# Reshaping a nanobody against a Methylobacterium LprI-domain protein

A lone histidine sits in a loop among the helices that form the binding site on this target, a lysozyme inhibitor LprI N-terminal domain-containing protein from Methylobacterium. The binder is a 120-residue nanobody. All structures and binding effects here are computed, not measured.

Target sequence: MKGAYPFALAGVAWIAIGTWAEARRASLQEDNPALRAGIEADLASRYCPGLRIDPERFRSFGQAHGLSHEDFFMKRRSAGLKQSIAATTQRLRQTPGSACDRLWADYGTAGHAAQLLKRM

Starting nanobody: QVQLQESGGGLVQAGGSLRLSCAASGSTFGTIFEGWYRQAPGKQRELLASIVADVFTDYADSVKDRFTISRDNAKNTVYLQINSLKPEDTAVYYCNSEVFTASGTINEYWGQGTQVTVSS

Computed backbone of the complex, before any changes:
């Protein structure tokens, strides 16, 4: 669902009232794949030996997806994102080798989700 | 439970510098946000600097040219370099972290604070 421009419905044409970006983002806030990618790459950089954030790629990714520091601070608590991050944290705690391999597959130099990590 | 231990405060002359440290111990797995706050006598606690994903740093306007936040992942320690200190920087400085738990909650932790006193 890509966004819609809001307007008041008043007999001739009907569009939802509110800013189109804010209304669209609010409806998608529980599943934010780009924000999740950033947080999971950070977890990998903290807890997976030899994996680090690639600063250039991470900054470019955030810029391309309109993600700011405020997004990470304010939006990491959405219910869907919170559940996904908790699951990743649990895998890192219980089976760190396979969890780190998965994070590399998702976010390494050939990552299908994003290319946010590098090996040291 | 997470314990945060600040160090590096003290008495310093105006124009001087200090490096504050915040060493984290205990159940730190899942940390996703770290920040520094201060509280001057009679004022509310204010956010000075924060770091997310090792590359997203943000600063209060009043300190951004003088303060630098950084993280040493291997030591579970966050630093605040505070330069060109002025008497109005006199305050108790607190570190803060937010940690995703395995149950999917976010727990917030604070250190005890370290006093910084800047004499003219």
């Amino acid at each position: 669902m890509k966004g819609a421009y809001p307007f008041a419905l008043a007999g001739v044409a009907w569009i939802a009232i509110g800013t189109w970006a804010e209304a669209r983002r609010a409806s998608l806030q529980e599943d934010n794949p780009a924000l999740r990618a950033g947080i999971e790459a950070d977890l990998a950089s903290r807890y997976c030996p030899g994996l680090r954030i690639d600063p250039e790629r991470f900054r470019s990714f955030g810029q391309a997806h309109g993600l700011s520091h405020e997004d990470f601070f304010m939006k990491r608590r959405s219910a869907g994102l919170k559940q996904s991050i908790a699951a990743t944290t649990q895998r890192l705690r219980q089976t760190p080798g396979s969890a780190c391999d998965r994070l590399w597959a998702d976010y390494g130099t050939a990552g299908h989700a994003a290319q946010l990590l590098k090996r040291m | 439970q997470v314990q945060l231990q600040e160090s590096g405060g003290g008495l310093v002359q105006a124009g001087g510098s200090l490096r504050l440290s915040c060493a984290a111990s205990g159940s730190t797995f899942g940390t996703i946000f770290e920040g520094w706050y201060r509280q001057a006598p009679g004022k509310q606690r204010e956010l000075l600097a924060s770091i997310v994903a090792d590359v997203f740093t943000d600063y209060a306007d009043s300190v951004k040219d003088r303060f630098t936040i950084s993280r040493d992942n291997a030591k579970n320690t966050v630093y605040l370099q505070i330069n060109s200190l002025k008497p109005e920087d006199t305050a108790v400085y607190y570190c803060n972290s937010e940690v995703f738990t395995a149950s999917g909650t976010i727990n917030e932790y604070w250190g005890q604070g370290t006093q910084v006193t800047v004499s003219s």

Numbering runs sequentially along each chain, not by an antibody scheme. Every substitution is in the nanobody.

## Mutant 1

What would you expect Phe29Met + Gly30Arg + Ile32Tyr to do to binding?

Result: Probably weaken it, so the starting design stays. In the original CDR1, Phe29 rests against target Tyr47, Thr89, Leu92 and Arg93, the Gly30 backbone hydrogen-bonds to target Tyr47, and Ile32 meets target Arg76. The mutant cannot be placed reliably, so its contacts are unknown.

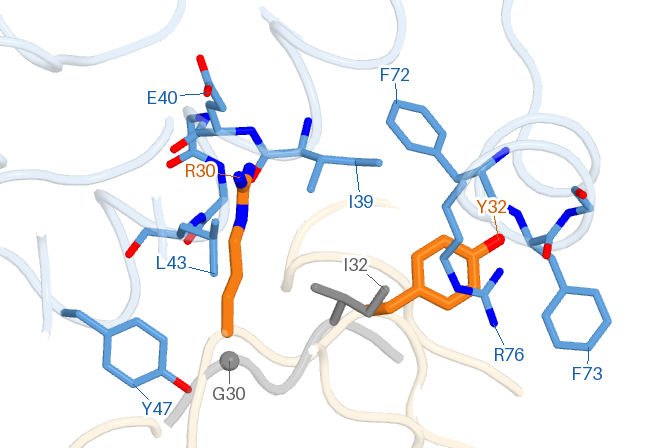
Ile32Tyr and Gly30Arg on the earlier pose near target Tyr47 and Arg76, with old side chains gray, new ones orange and target residues blue. Dashes in these pictures mark polar contacts in a single prediction; the text follows the consensus of the predictions, so the two can differ.

## Mutant 2

How would you characterise the effect of Val52Phe + Glu98Asn?

Result: Favourable: predicted binding improves, and both are kept. In CDR2, Val52 touched target His69 and Phe72; Phe52 reaches target Gly38, Ile39, Asp42, Phe58 and Phe72, plausibly filling a largely nonpolar space between helices. In CDR3, Asn98 gives up salt bridges to target Arg76 and Arg77. Neither substitution can be credited alone.

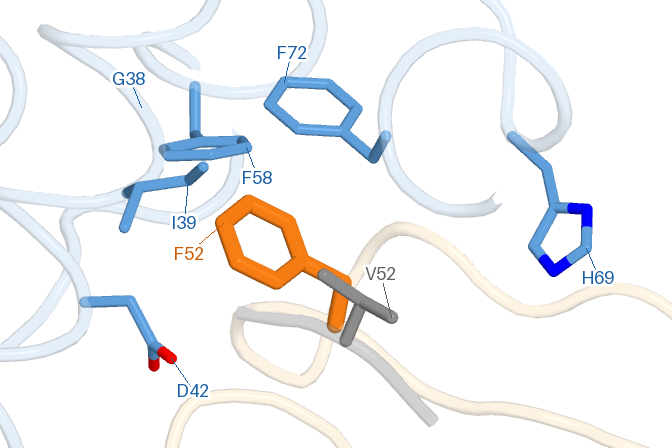
Val52Phe among target Gly38, Ile39, Phe58 and Phe72.

## Mutant 3

What does Phe33Ala + Asp58Glu + Phe100Val do to binding?

Result: It strengthens predicted binding, and all three carry forward. Binder position 33 moves from target Phe73 to Phe72, and binder position 58 from target His69 to Ser68, while Val100 keeps only target Ile85. Removing two bulky rings may let the nanobody settle differently: the pose shifts, and binder Glu34 loses its salt bridge to target Arg46.

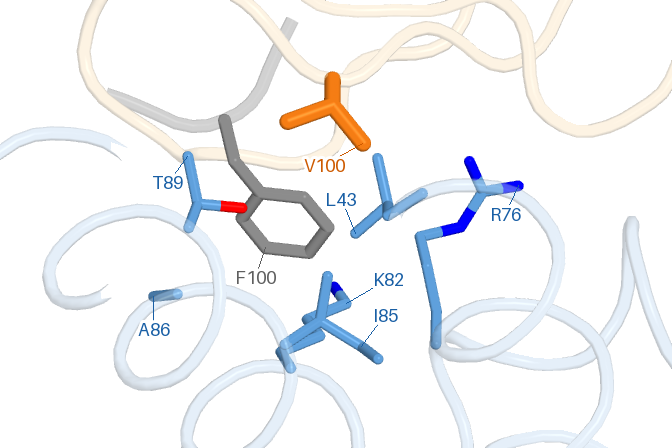
Phe100Val beside target Lys82 and Ile85.

## Mutant 4

Where does Phe29Ile + Val55Arg stand relative to the best design so far?

Result: Far behind in predicted binding. Ile29 retains target Tyr47 and Arg93 but loses Leu43, Thr89 and Leu92. Val55 lay against target Ile53 and Phe58, with a backbone hydrogen bond to Arg59; Arg55 meets only target Pro55 in a shifted pose. A long, charged side chain may suit that nonpolar patch poorly.

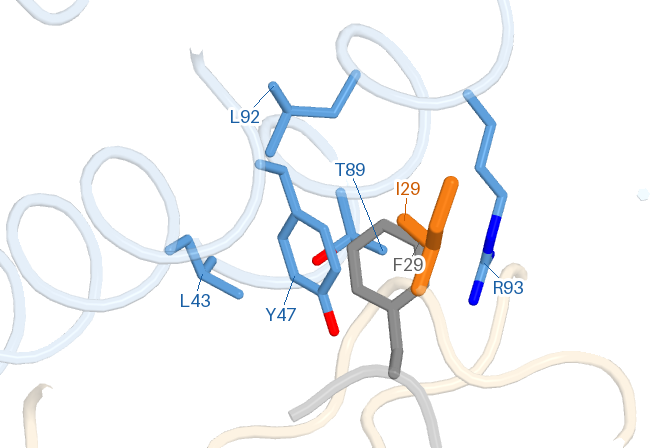
Phe29Ile beside target Tyr47, Leu92 and Arg93.

## Mutant 5

What would you expect from Val55Tyr + Ala102Gln + Ser103Tyr?

Result: Weaker binding is predicted. The pose shifts, and Tyr55 only grazes target Arg52 and Ile53, again suggesting that compact valine fits better. Gln102 loses alanine's backbone hydrogen bond to target Arg93, and position 103 trades a faint contact with that arginine for one with target Ala86.

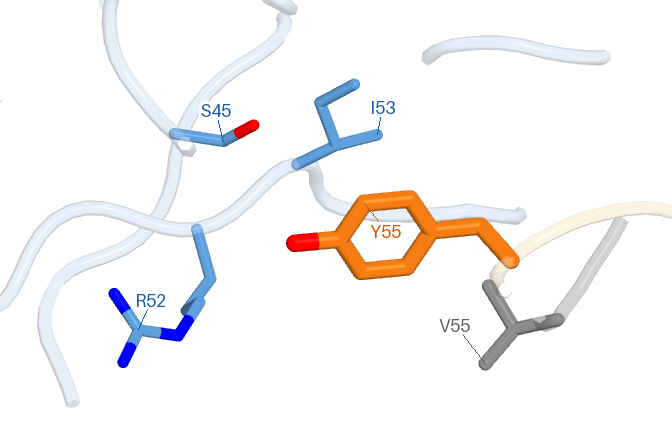
Val55Tyr near target Arg52 and Ile53, with the old binder overlaid on the new pose.

## Mutant 6

How would you describe the effect of Glu58Asp + Thr101Leu + Ser103Asp?

Result: Unfavourable: modelled binding suffers. The shorter Asp58 returns from target Ser68 to His69. Binder position 101 still has no lasting contact, and Asp103 only brushes target Arg93 despite their opposite charges. Elsewhere, contacts are both gained and lost, leaving no clear cause.

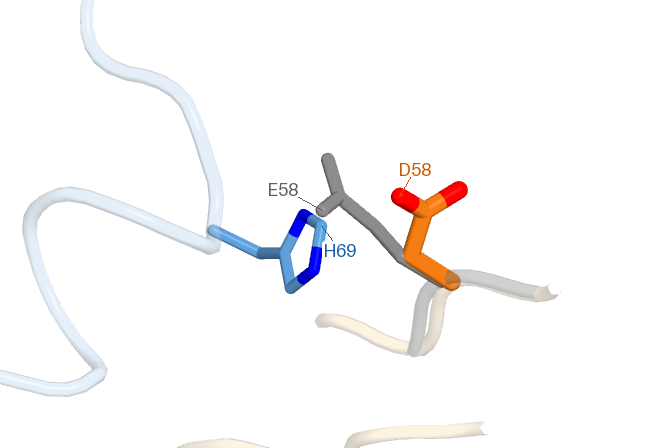
Glu58Asp beside target His69, with the old binder overlaid on the new pose.

## Mutant 7

What does Ser50Glu + Glu108His do to binding?

Result: It greatly weakens predicted binding, and no dependable pose emerges. Ser50 sat against target His69, where glutamate may be too large. Glu108 formed a salt bridge with target Arg76, which a mostly neutral histidine cannot replace.

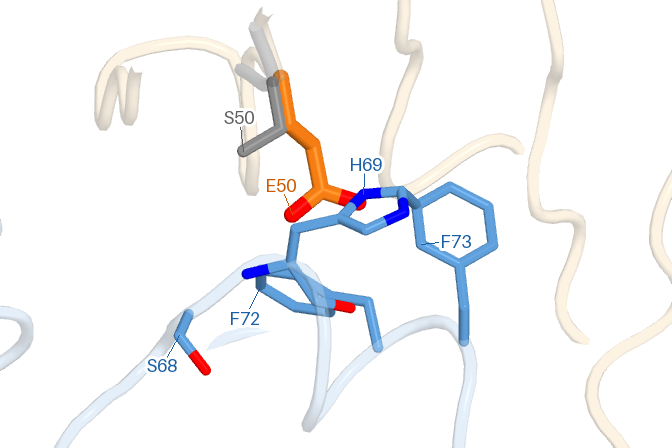
Ser50Glu on the earlier pose near target His69 and Phe73.

## Mutant 8

Where does Phe29His + Thr31Tyr + Phe52Trp stand against the best design so far?

Result: Far behind, by prediction, with no trustworthy placement. Phe52 was surrounded by target Gly38, Ile39, Phe58, Leu67 and Phe72, a pocket that tryptophan may overfill. His29 also brings polarity to a largely nonpolar contact, and Tyr31 adds bulk where the binder's backbone bonded to target Arg46.

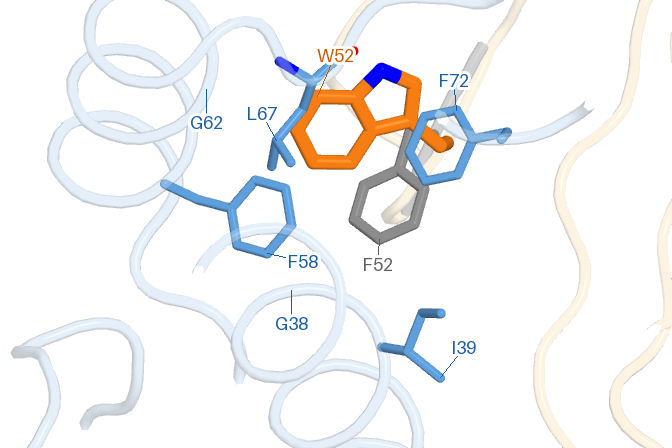
Phe52Trp on the earlier pose among target Ile39, Phe58 and Leu67.

## Mutant 9

What would you expect Ala53Thr + Phe56Pro + Val100Pro to do?

Result: Probably weaken binding greatly; the modelled pose is unreliable. Ala53 touched target Asp42 and Phe58, Phe56 covered target Phe58, Gly62, Gln63 and Leu67, and Val100 met target Ile85. The mutant lacks that aromatic cover, and its prolines may distort CDR2 and CDR3.

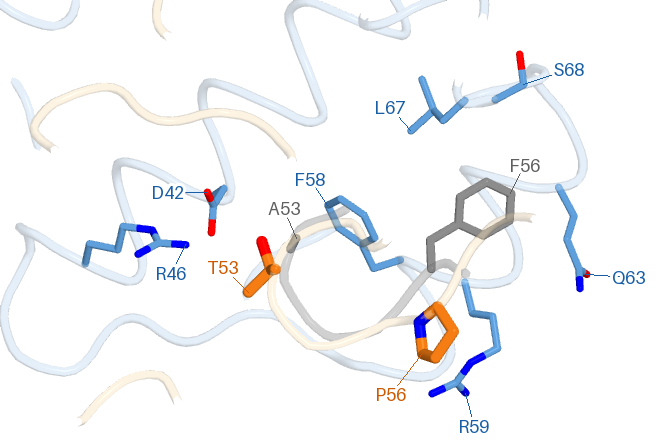
Phe56Pro and Ala53Thr on the earlier pose near target Asp42, Phe58 and Gln63.

## Mutant 10

How would you characterise the effect of Phe56His + Ser103Glu?

Result: Unfavourable: predicted binding declines. His56 keeps target Phe58 and Leu67 and hydrogen-bonds to the latter's backbone, but loses target Gly62 and Gln63. The new bond may not repay the smaller ring's reduced coverage. Glu103 loses serine's faint touch on target Arg93.

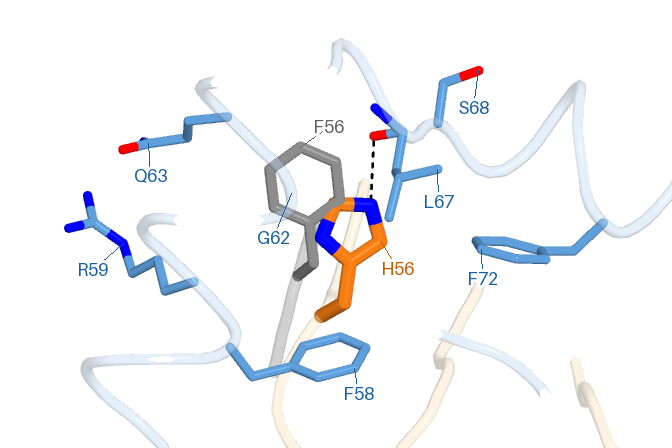
Phe56His beside target Phe58, Gly62 and Leu67.

## Mutant 11

What does Phe52Asn + Phe56Asn + Glu108Leu do to binding?

Result: It sharply weakens computed binding and leaves the pose uncertain. Small polar amides replace both binder rings around target Phe58, and leucine cannot form the salt bridge to target Arg76. Any of these losses could matter.

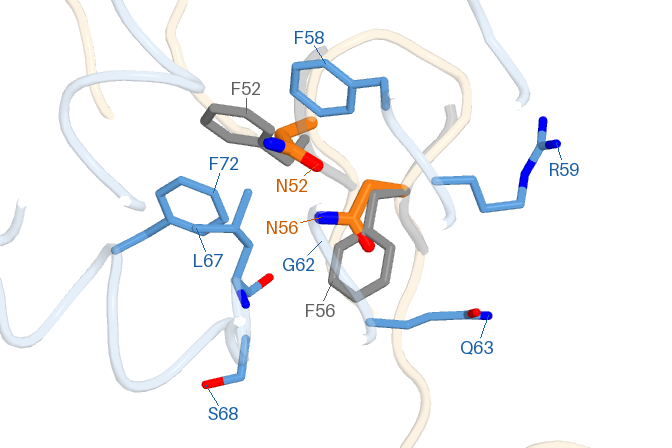
Phe52Asn and Phe56Asn on the earlier pose around target Phe58 and Leu67.

## Mutant 12

Where does Phe56Tyr + Ile106Leu stand relative to the best design so far?

Result: Far ahead in predicted binding, and both are kept. Tyr56 preserves the ring's contacts, adds target Arg59, and hydrogen-bonds to the backbone of target Gly62 and Leu67. Unlike histidine, it appears to add polar bonding without sacrificing coverage. Position 106 moves from target Ile85 to Leu81, and new binder contacts with target His69 and Phe73 may also contribute.

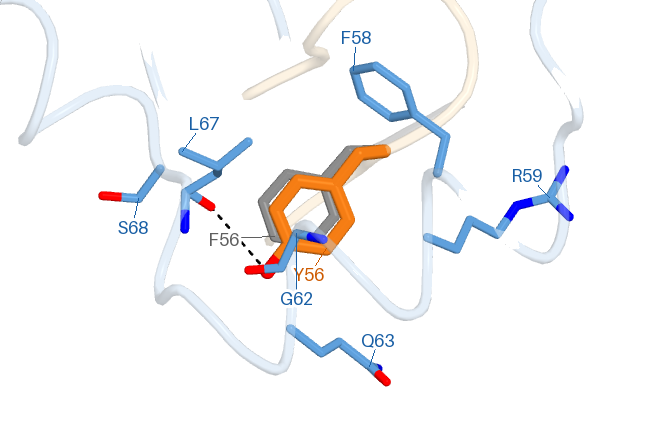
Phe56Tyr beside target Arg59, Gly62 and Leu67.

## Mutant 13

What would you expect from Glu34Thr + Asp54Gly + Asn107Asp?

Result: Stronger binding is predicted, and all three carry forward. Their own contacts explain little: Thr34 loses a marginal touch on target His69, position 54 still has no stable partner, and Asp107 just reaches target Lys82. The benefit may be indirect, since binder Arg71 gains a salt bridge to target Asp42 and binder Asn98 a hydrogen bond to target Arg77.

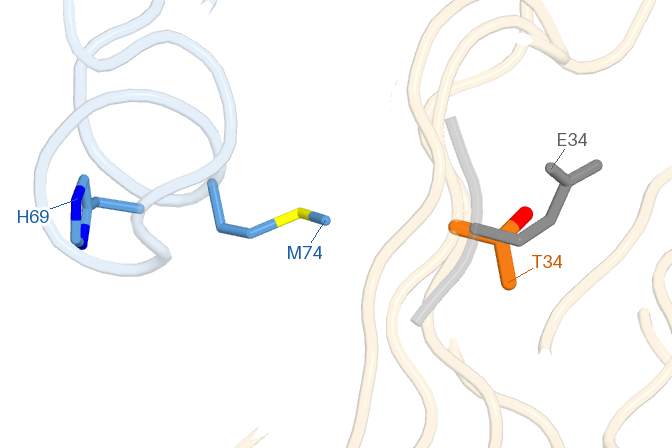
Glu34Thr near target His69 and Met74.

## Mutant 14

How would you describe the effect of Ile32Pro + Tyr56Asp?

Result: Very unfavourable: modelled binding suffers heavily. The pose shifts, and position 32 leaves target Ile39, Asp42 and Leu43 for Phe73. Asp56 gains a salt bridge to target Arg59 and a hydrogen bond to target His69, but these apparently cannot offset the packing lost along two helices.

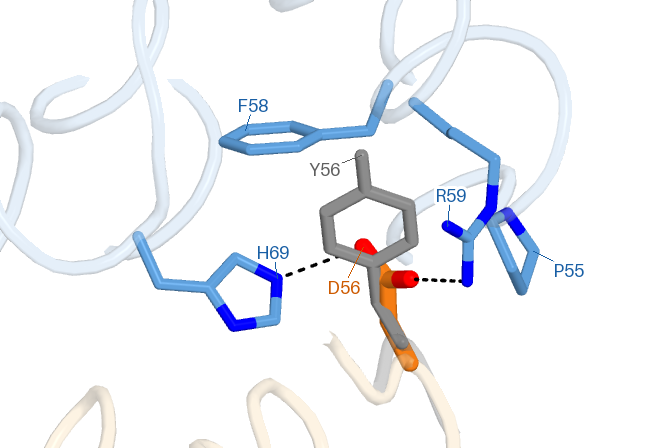
Tyr56Asp near target Arg59 and His69, with the old binder overlaid on the new pose.

## Mutant 15

What does Tyr56Arg + Leu106Gln do to binding?

Result: It greatly weakens predicted binding, with no credible pose. Arg56 would put positive charge near target Arg59, where tyrosine's ring lay. Gln106 makes polar a side chain that rested against target Arg77 and Leu81. Both are plausible penalties.

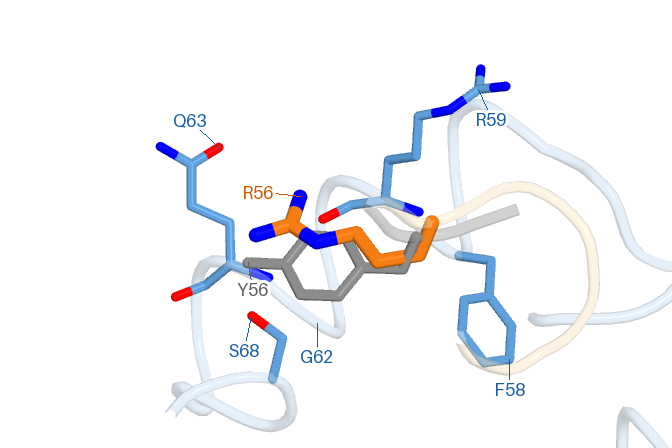
Tyr56Arg on the earlier pose beside target Phe58 and Arg59.

## Mutant 16

Where does Phe29Glu + Phe52Leu stand against the best design so far?

Result: Far behind in computed binding. Glu29 loses target Thr89 but hydrogen-bonds to target Arg46 and Tyr47 and pairs with Arg93. Phe52 spanned target Leu35, Gly38, Ile39, Phe58, Leu67 and Phe73, whereas Leu52 reaches only target Leu67 and Phe72. An underfilled pocket is a likely cause, though it is not isolated.

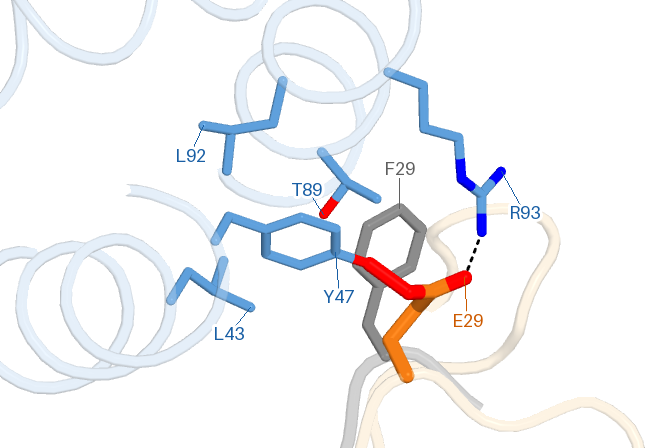
Phe29Glu beside target Tyr47 and Arg93.

## Mutant 17

What would you expect Phe29Ser + Glu58Lys to do?

Result: Probably nothing: predicted binding is about level, and neither is adopted. Ser29 loses target Thr89 and Arg93 but keeps its packing and backbone hydrogen bond with target Tyr47. Lys58 only skims target Leu67 and Ser68, whereas glutamate rested against the latter. The binder's Phe29 ring thus seems dispensable in this setting.

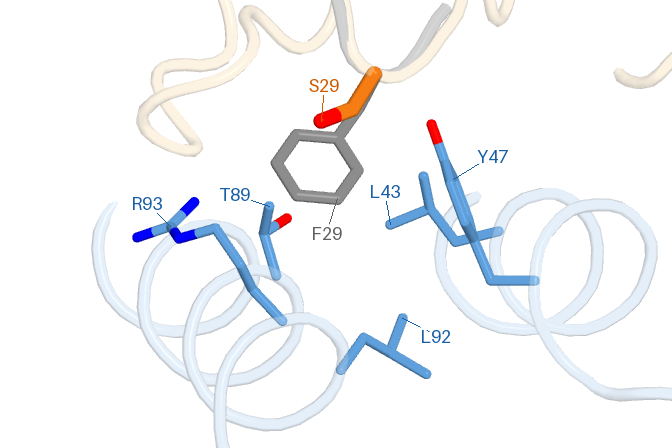
Phe29Ser near target Tyr47, Thr89 and Arg93.

## Mutant 18

How would you characterise the effect of Phe29Tyr + Leu106Tyr + Glu108Val?

Result: Very unfavourable: predicted binding falls steeply. Tyr29 loses target Thr89, Tyr106 moves from target Arg77 and Leu81 to Ile39 and Ile85, and Val108 exchanges a salt bridge with target Arg77 for contact with Met74. The pose shifts, drawing binder Phe52 away from target Leu35 and Gly38, which may add to the cost.

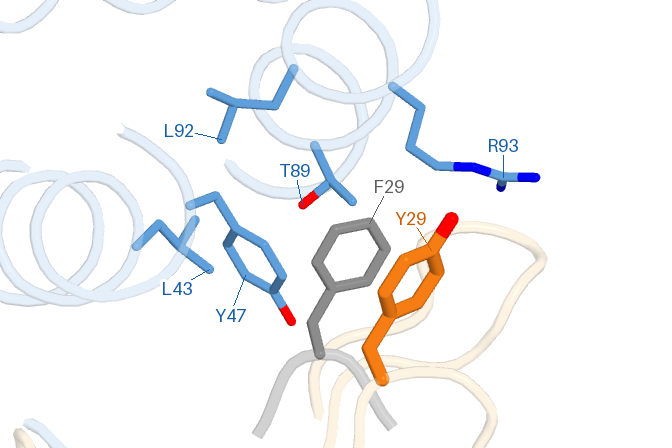
Phe29Tyr beside target Tyr47 and Arg93.

## Which design comes out best?

Mutant 13 does, with a confidently modelled interface and far better predicted binding than the start. It carries Phe33Ala + Glu34Thr + Val52Phe + Asp54Gly + Phe56Tyr + Asp58Glu + Glu98Asn + Phe100Val + Ile106Leu + Asn107Asp.

Final nanobody: QVQLQESGGGLVQAGGSLRLSCAASGSTFGTIATGWYRQAPGKQRELLASIFAGVYTEYADSVKDRFTISRDNAKNTVYLQINSLKPEDTAVYYCNSNVVTASGTLDEYWGQGTQVTVSS

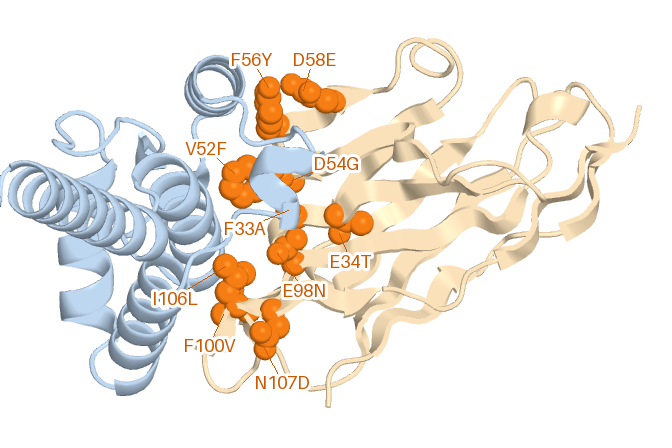
The final complex, with the target pale blue, the binder pale orange and side chains that differ from the start as orange spheres.

## What does this target want from a binder?

Because substitutions came in groups, each preference is an inference. The predictions favour two CDR2 rings around target Phe58: Phe52 in the pocket lined by target Gly38, Ile39 and Leu67, and Tyr56 along target Arg59, Gly62 and Gln63. The tyrosine's packing persists in the final model, although its hydrogen bonds do not.

Around this core, they favour modest nonpolar side chains: binder Ile32 on target Ile39 and Leu43, Ala33 on target Phe73, Val55 on target Ile53, Val100 on target Ile85, and Leu106 on target Leu81. Salt bridges join binder Glu108 to target Arg77 and binder Arg71 to target Asp42. At binder position 29, a ring appears optional.

The predictions disfavour combinations that resize the binder's Phe52, put a small or charged residue at 56, enlarge 50 or 55, remove the acid at 108, or bring proline into the contacting loops. New polar bonds are not expected to rescue a design that gives up its aromatic core.